Researcher: A leucine on a helix of the target, a flavin reductase family protein from Hadesarchaea archaeon, lies among three aliphatic side chains of the starting nanobody.

The target sequence is: MKLDVAPERSYRLLYPRQIVLVGCCSPDGKPNALTIAWFMPLSMSPPLVGISVSPKRYSHSLIEQTGDFTVNIPTMDILEKVHLFGSVSGKNVEKFASLGLTAEKARLVKSPIVKECVAHLECRLTESLRTGDHTLFIGEVLAAYADERFFRNGKFDLKIFRGIYQVGGSEYATISEITKEVGKY

The starting nanobody is: DVQLVESGGGSVQAGGSLRLSCAASGRTSSILLSAWFRQAPGKEREFVVAIILSIGDPSYADSVKGRFTISVDNAKDTVYLQMNSLKPEDTAVYYCAALEPSEDGEENDFYWGLGTQVTVSS

The two are predicted to dock like this:
Amino acid sequence: MKLDVAPERSYRLLYPRQIVLVGCCSPDGKPNALTIAWFMPLSMSPPLVGISVSPKRYSHSLIEQTGDFTVNIPTMDILEKVHLFGSVSGKNVEKFASLGLTAEKARLVKSPIVKECVAHLECRLTESLRTGDHTLFIGEVLAAYADERFFRNGKFDLKIFRGIYQVGGSEYATISEITKEVGKY
Amino acid sequence: DVQLVESGGGSVQAGGSLRLSCAASGRTSSILLSAWFRQAPGKEREFVVAIILSIGDPSYADSVKGRFTISVDNAKDTVYLQMNSLKPEDTAVYYCAALEPSEDGEENDFYWGLGTQVTVSS
Repeated sequence: MKLDVAPERSYRLLYPRQIVLVGCCSPDGKPNALTIAWFMPLSMSPPLVGISVSPKRYSHSLIEQTGDFTVNIPTMDILEKVHLFGSVSGKNVEKFASLGLTAEKARLVKSPIVKECVAHLECRLTESLRTGDHTLFIGEVLAAYADERFFRNGKFDLKIFRGIYQVGGSEYATISEITKEVGKY
Repeated sequence: DVQLVESGGGSVQAGGSLRLSCAASGRTSSILLSAWFRQAPGKEREFVVAIILSIGDPSYADSVKGRFTISVDNAKDTVYLQMNSLKPEDTAVYYCAALEPSEDGEENDFYWGLGTQVTVSS
């Protein structure tokens, strides 16, 4: 027996989702970051990533004005701070100092990376598409790097990597270290 | 809503101490973060300290590390700022701030107190 879900809430059936911190900055260099769940890889060649951001968020205008952003992969040890980065507007307060994460200069883009995250994508904005009440920002990945303790042989090591997955609202989970490799027994 | 009232400001000579209080009322159980900001005449408001209440994790501005200490009395819904080794550059109006968590897809601004004056004479 399957429960009906209103179409307007259908996105909840796509949870739990991994969350990331999107780094951005104002034209005068004030750093900001926003916690989002609505992101995905879009292309391998060229390497493209998409993030879906409401125009109501302060970061939306920053990404439009500055033309780049970063994607930062957090872990459960900073969960409360990551939650707050999605709950506080950076319009009138500098979030990094106030919430206790560190903005660090990126290698190739104006937007900062988040030092405490274990992996980073540096993205140049290439397209924007209005998708209903959100904007899909499409970025070309100019640089990508990860902490070698957590990322080896082309994947995260689930024995030590505890990524943050949103279940809904303020409820979060991480994934089990239990894995199964198909075809290798 | 949340209402914040600061107290404990005053005048002190350099090297002295003051203790500020921020009493919260209203929907205080939903506050996730408390903070202090300050604003000197002719300057922009600047961050002093914040504490994430659920884990008790304070973050201090570099200019006050080692001299200021934030603490919380949950029974009184009150946040304190102990200010030691005060310098003339600490002279400012000190504002208490608090943040409630938001629903998915929304961002909240801080609730702000009205401020309390701290004056440090040389």

How do they meet?

Modeller: That leucine is target Leu84, touched by binder Leu32, Leu33 and Ile52. The binder's CDR3 reaches target loops around Arg57, Ser87 and Gly169. Numbering is sequential along each chain, with no antibody scheme. All structures and binding outcomes here are computed, not measured.

Researcher: Should the D104W+E106Y candidate bind worse than the starting nanobody?

Modeller: No, it is predicted to bind about the same. In CDR3, Asp104 hydrogen-bonds to target Gln166 and the Gly169 backbone, whereas tryptophan rests against target Tyr11, Arg12, Tyr15, Gly168 and Gly169. Packing may compensate for the lost bonds. Binder residue 106 stays peripheral. The start remains the parent sequence, the best so far and the one each mutation is made on.

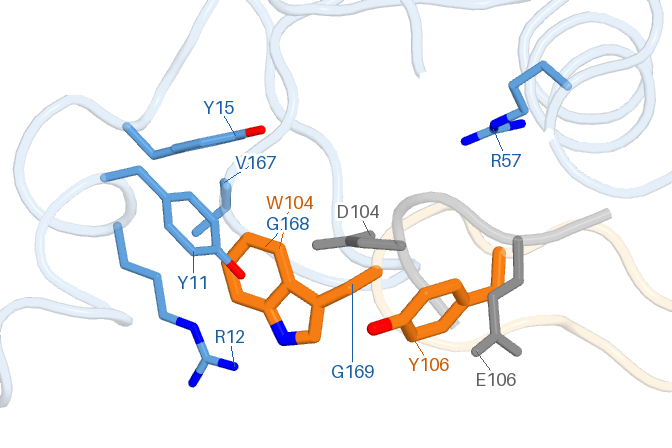
D104W+E106Y, with old side chains gray, new ones orange and target residues, including Tyr11, Arg12, Tyr15 and Arg57, blue. Throughout, dashed lines are the polar contacts of just the one model drawn; the text counts only contacts that most of the models share.

Researcher: Does P101V strengthen, weaken or preserve binding?

Modeller: It preserves it, by this prediction. Pro101 in CDR3 only grazes target His83 and Ser87, and valine likewise skims His83 and Ser170, so little seems at stake. The mutation is not kept.

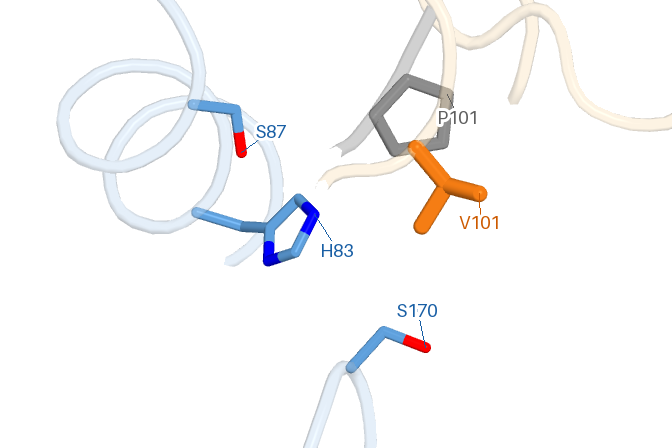
P101V near target His83, Ser87 and Ser170.

Researcher: Is N108K an improvement or a regression?

Modeller: Neither; predicted binding is on par. Asn108 in CDR3 pairs its backbone with those of target Ser87 and Ser89. Lysine retains the Ser87 bond, which needs no particular side chain, while binder Glu107 loses its salt bridge to target Lys95. The parent sequence stands.

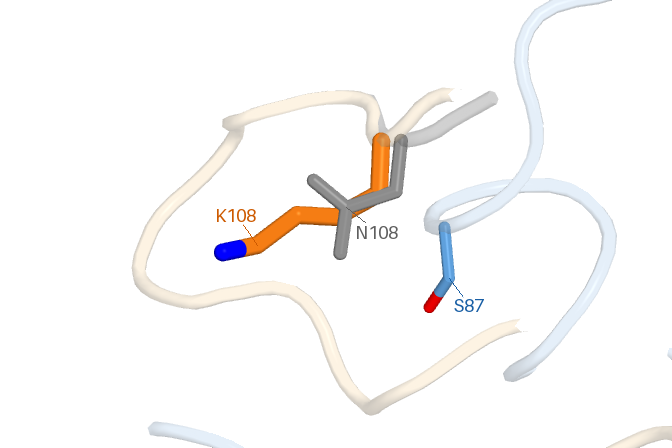
N108K beside target Ser87.

Researcher: Does binding survive L33I+P101L intact?

Modeller: No, it is expected to weaken. Leu33 in CDR1 sits against target Leu84 and Leu99, while binder Pro101 is marginal. The candidate cannot be placed reliably, so its contacts offer no explanation, and neither mutation can be blamed alone. Both are dropped.

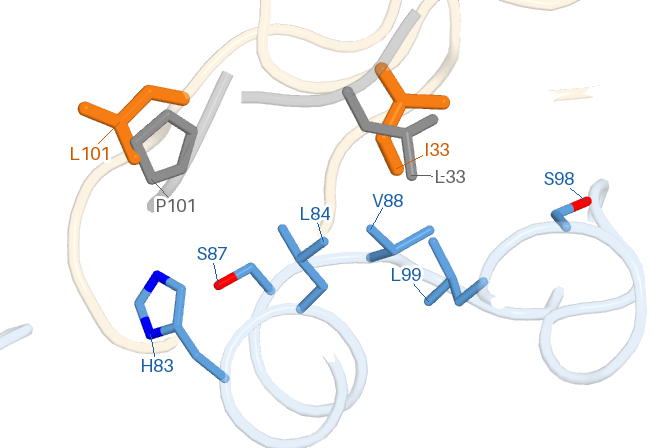
L33I+P101L with target His83, Leu84, Ser87 and Leu99.

Researcher: Is L99E bad news for binding?

Modeller: Yes, predicted binding is worse, so leucine stays. The binder's Leu99, in CDR3, leans on target Val88. No dependable arrangement emerges with glutamate, but placing a charge beside that nonpolar side chain plausibly costs it favorable contact with water.

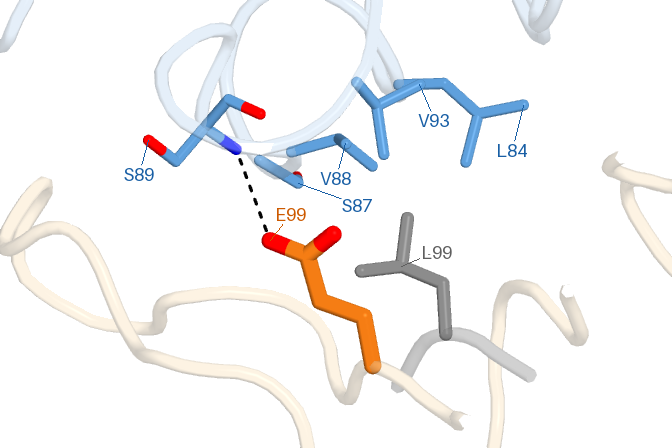
Binder L99E with target Leu84, Ser87, Val88 and Val93.

Researcher: Should L33Y+G105L bind worse than the parent sequence?

Modeller: No, it is predicted to bind far better, and it becomes the parent sequence. Binder Tyr33 keeps the contacts with target Leu84 and Leu99, adds Ser98 and hydrogen-bonds to that serine's backbone. In CDR3, Gly105 hardly reaches target Arg57, but leucine packs against target Thr35 and Gln166 and bonds to Arg57 through its own backbone. Binder Ser102 also gains hydrogen bonds to target His83 and Ser87. Both larger side chains appear to fill unused space, though their shares of the gain cannot be separated.

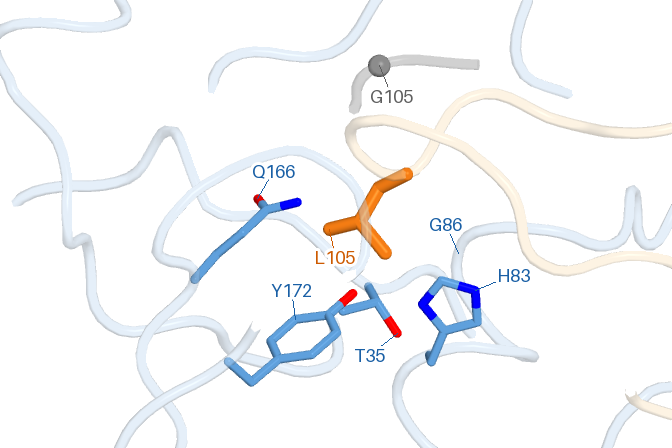
G105L with target Thr35, His83, Gly86, Gln166 and Tyr172, the old binder laid onto the new pose.

Researcher: What is your estimate for L105Y+N108T: stronger, weaker or preserved binding?

Modeller: Preserved, as computed. Binder Tyr105 retains the leucine's contacts, adds target Gly86 and hydrogen-bonds to target Tyr172, while binder Thr108 keeps the backbone bond to target Ser87. Losses elsewhere, including binder Ser102's bond to target His83, may offset the additions. Neither mutation goes forward.

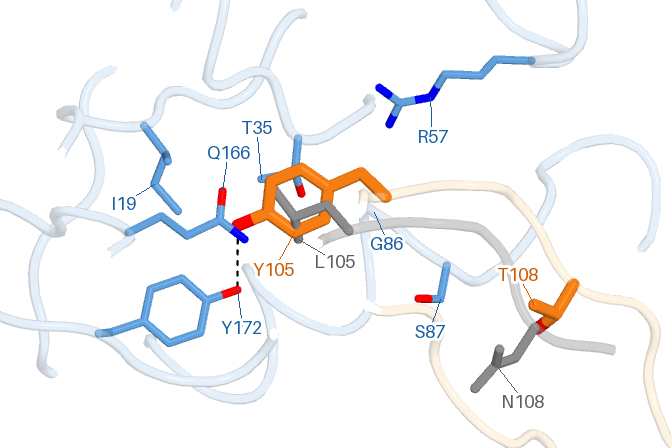
L105Y+N108T with target Thr35, Gly86, Ser87, Gln166 and Tyr172.

Researcher: Is D57W a gain or a regression in binding?

Modeller: A large predicted regression. Asp57 in CDR2 forms a salt bridge with target Lys81, and tryptophan finds no lasting partner. Losing that charge pair with nothing in its place is the likely cause. Aspartate stays.

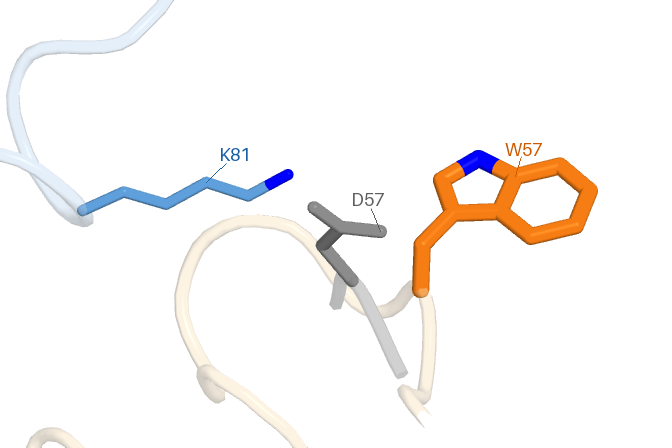
Binder D57W beside target Lys81.

Researcher: Does binding come through S54Y intact?

Modeller: No, modelled binding weakens, and serine stays. Ser54 in CDR2 just brushes target Glu80, and tyrosine makes no consistent contact. These contacts do not explain the loss.

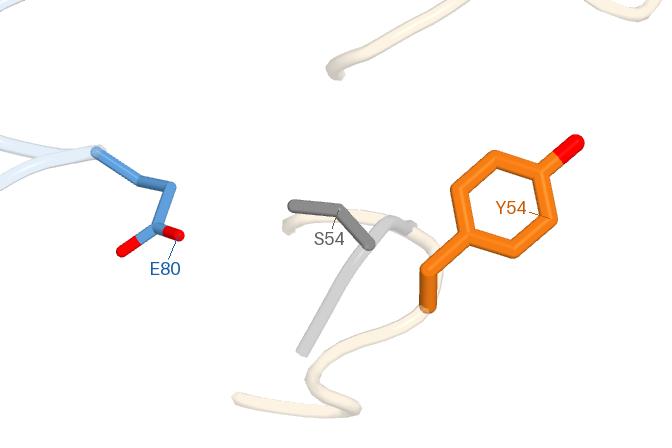
S54Y near target Glu80.

Researcher: Is D104L bad news?

Modeller: Yes, binding is predicted to be far worse, and the mutation is discarded. In this parent sequence, binder Asp104 forms a salt bridge with target Arg12 and hydrogen-bonds to the Gly169 backbone. Leucine's side chain can do neither, and the candidate has no trustworthy pose. Tryptophan is tolerated here in the starting design alongside E106Y, so either its broad ring compensates as leucine cannot, or aspartate matters more once it pairs with target Arg12.

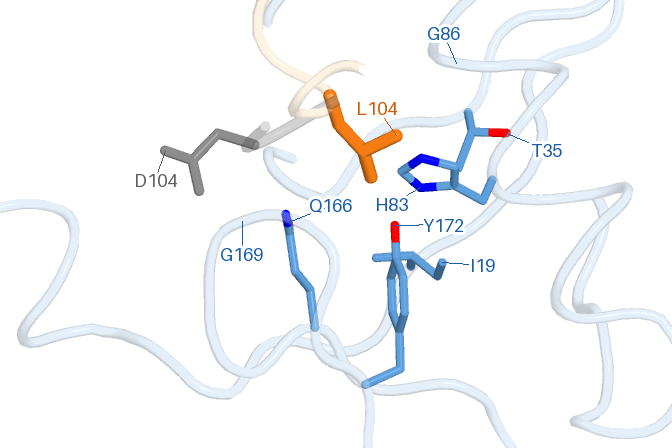
D104L with target Thr35, Gln166, Gly169 and Tyr172.

Researcher: Should I55R+E103D bind worse than the parent sequence?

Modeller: Yes, far worse in the prediction. Ile55 in CDR2 lies against target Glu80, and arginine keeps that contact while adding a salt bridge. In CDR3, Glu103 skirts target Gly169 and Ser170, whereas aspartate settles against Gly169. Binder Ser102 loses its bond to target His83, but the contacts hardly account for so large a drop. A new salt bridge is no guarantee of a better design, and the pair is rejected.

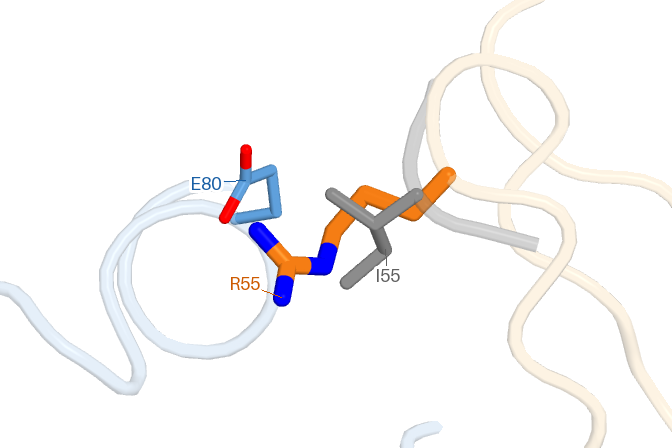
I55R beside target Glu80.

Researcher: Would L32I strengthen, weaken or preserve binding?

Modeller: Preserve it, by this prediction. Both isomers at this CDR1 position touch target Leu84, suggesting that either nonpolar shape serves. The parent sequence keeps leucine.

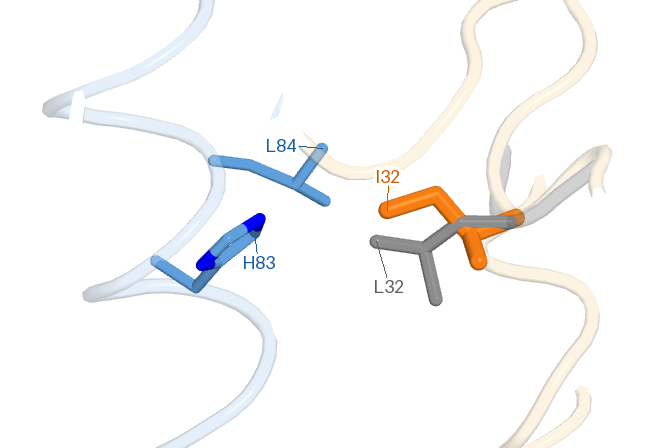
L32I with target His83 and Leu84.

Researcher: Is I55A+E107D an improvement or a regression?

Modeller: A large regression in computed binding. Binder Ala55 no longer holds the contact with target Glu80. In CDR3, Glu107 lies along target Arg57, Ser87 and Ser89; aspartate gives up Ser87 but gains a salt bridge to Arg57 and a bond to the target's Tyr58 backbone. Meanwhile, binder Ser102 loses its hydrogen bonds, and binder Asp104 its backbone pairing with target Gly169. Lost packing, a disturbed CDR3 or both could be responsible. Neither mutation is kept.

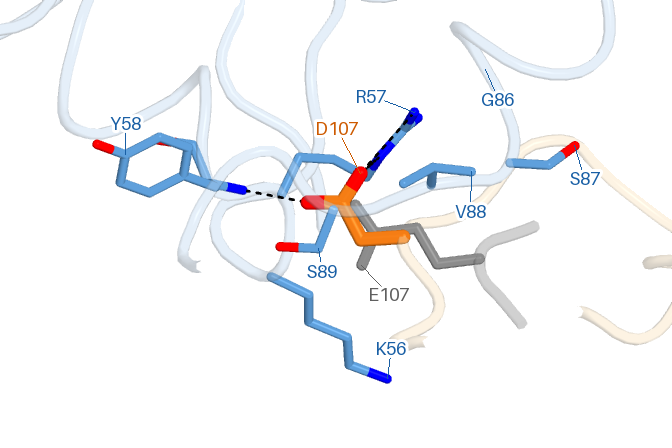
E107D with target Arg57, Tyr58, Ser87 and Ser89.

Researcher: Does binding survive Y33K+S59E intact?

Modeller: No, it is predicted to weaken sharply. The candidate, which has no reliable placement, lacks the Tyr33 ring that covers target Leu84, Ser98 and Leu99. Ser59 in CDR2 only borders target Ala97, Leu99 and Gly100. New charges may suit this largely nonpolar patch poorly, but neither mutation is tested alone. Both are dropped.

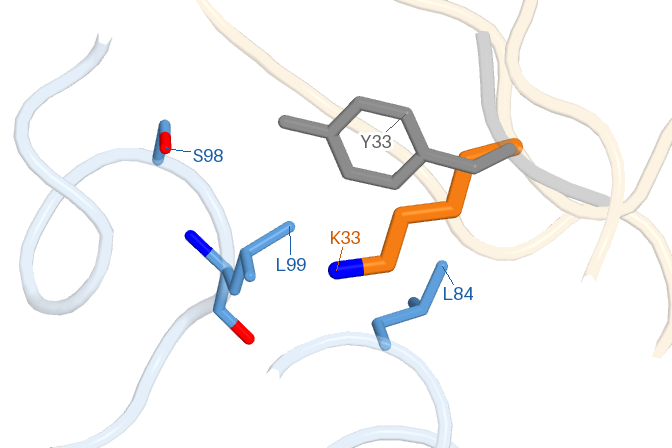
Y33K with target Leu84, Ser98 and Leu99, the variant laid onto the earlier design's pose.

Researcher: Is N108K bad news on the current parent sequence?

Modeller: No, it is good news: predicted binding improves, and lysine is carried forward. Binder residue 108 keeps its backbone bond to target Ser87, while binder Glu107 loses contact with that serine, so the contacts leave the gain unexplained. The same mutation is neutral in the starting design, which suggests that its effect depends on the surrounding sequence.

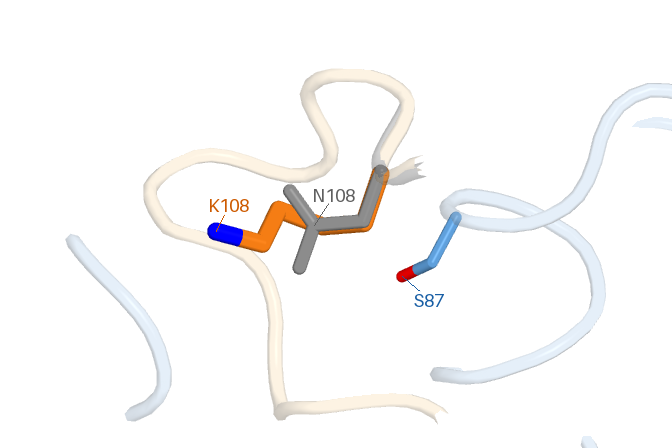
N108K next to target Ser87.

Researcher: Should P101V+E103S bind worse than that new parent sequence?

Modeller: No, it is expected to bind better, and both mutations are kept. Binder Val101 grazes target Ser170 as well as the His83 that proline approaches, and binder Ser103, like glutamate, scarcely meets target Gly169 and Ser170. Binder Leu99 regains target Val88, though binder Ser102 loses its bond to target Ser87 and binder Leu105 leaves target Gln166. A subtle adjustment of CDR3 is possible. P101V alone is neutral in the starting design, but that different background cannot isolate E103S as the cause.

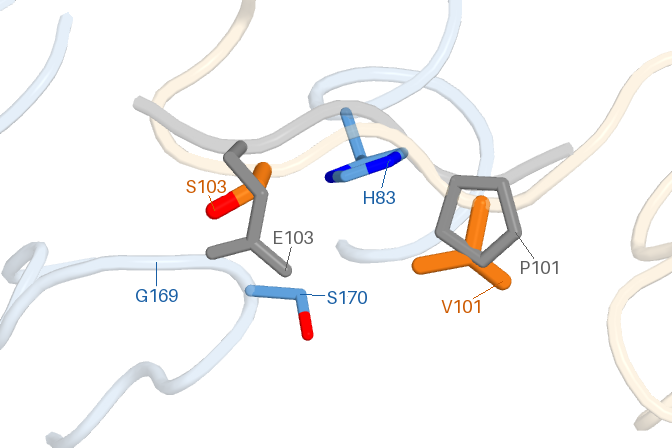
P101V+E103S with target His83, Gly169 and Ser170.

Researcher: Does I55F strengthen, weaken or preserve binding?

Modeller: It weakens it, by this prediction, so isoleucine stays. Phenylalanine still touches target Glu80, while binder Glu107 loses contact with target Arg57. Every candidate replacing binder Ile55 fares worse, and this one isolates the position, suggesting that a medium-sized aliphatic side chain fits better than a ring.

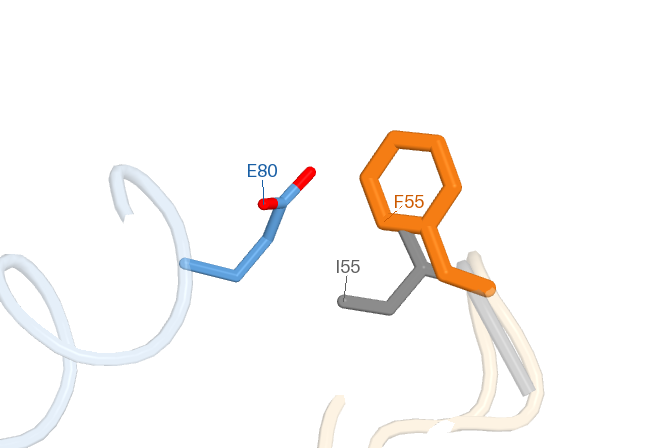
I55F beside target Glu80.

Researcher: Is L99Q+F110L an improvement or a regression?

Modeller: A predicted regression, and it is not adopted. Binder Gln99 keeps the contact with target Val88, adds Leu84 and hydrogen-bonds to the Ser87 backbone. Phe110 in CDR3 covers target Val88 and Val93, which the smaller leucine hardly reaches. The cost could come from losing the ring, from putting a polar amide against nonpolar residues, or from both.

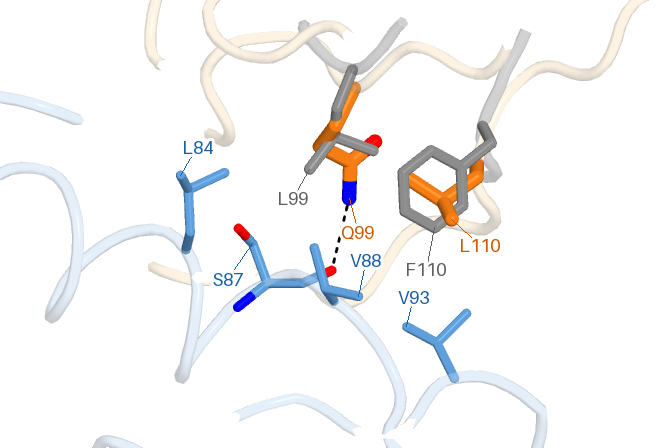
Binder L99Q+F110L with target Leu84, Ser87, Val88 and Val93.

Researcher: Which design comes out best overall?

Modeller: The one carrying L33Y+P101V+E103S+G105L+N108K. It is predicted to bind far better than the start, and its interface is modelled with confidence.

Its sequence is: DVQLVESGGGSVQAGGSLRLSCAASGRTSSILYSAWFRQAPGKEREFVVAIILSIGDPSYADSVKGRFTISVDNAKDTVYLQMNSLKPEDTAVYYCAALEVSSDLEEKDFYWGLGTQVTVSS

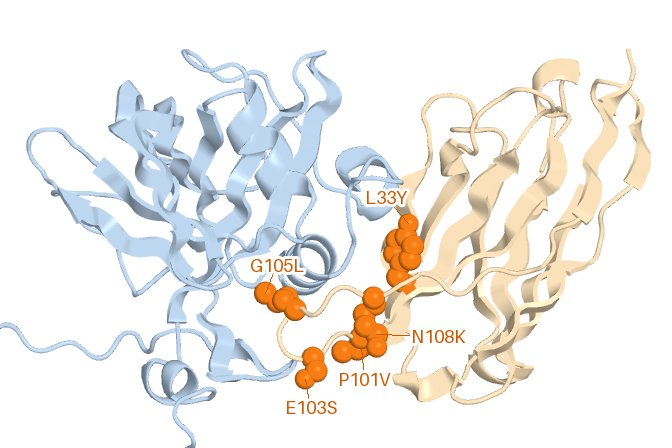
The whole final complex, with the target pale blue, the binder pale orange and side chains that differ from the start as orange spheres.

Researcher: What does this target want from a binder?

Modeller: The predictions favor nonpolar cover for target Leu84 and its neighbors: leucine or isoleucine at binder position 32, isoleucines at 52 and 55, and tyrosine at 33, which also bonds to the target's Ser98 backbone. The largest gain comes when that tyrosine arrives together with a bulky residue at binder 105, against target Thr35. Binder Leu99 and Phe110 supply hydrophobic contact around target Val88 and Val93.

They also favor aspartates at binder 57 and 104, facing target Lys81 and Arg12, and a CDR3 whose backbone bonds to target Arg57, His83, Ser87 and Gly169. Binder Lys108 and the Val101 and Ser103 pair help in the later backgrounds, for unclear reasons.

On the binder, they argue against a charge at 99, aromatic rings at 54, 55 or 57, and leucine at 104. Lysine at 33, arginine or alanine at 55 and a smaller residue at 110 also look unfavorable, though that evidence comes only from paired mutations.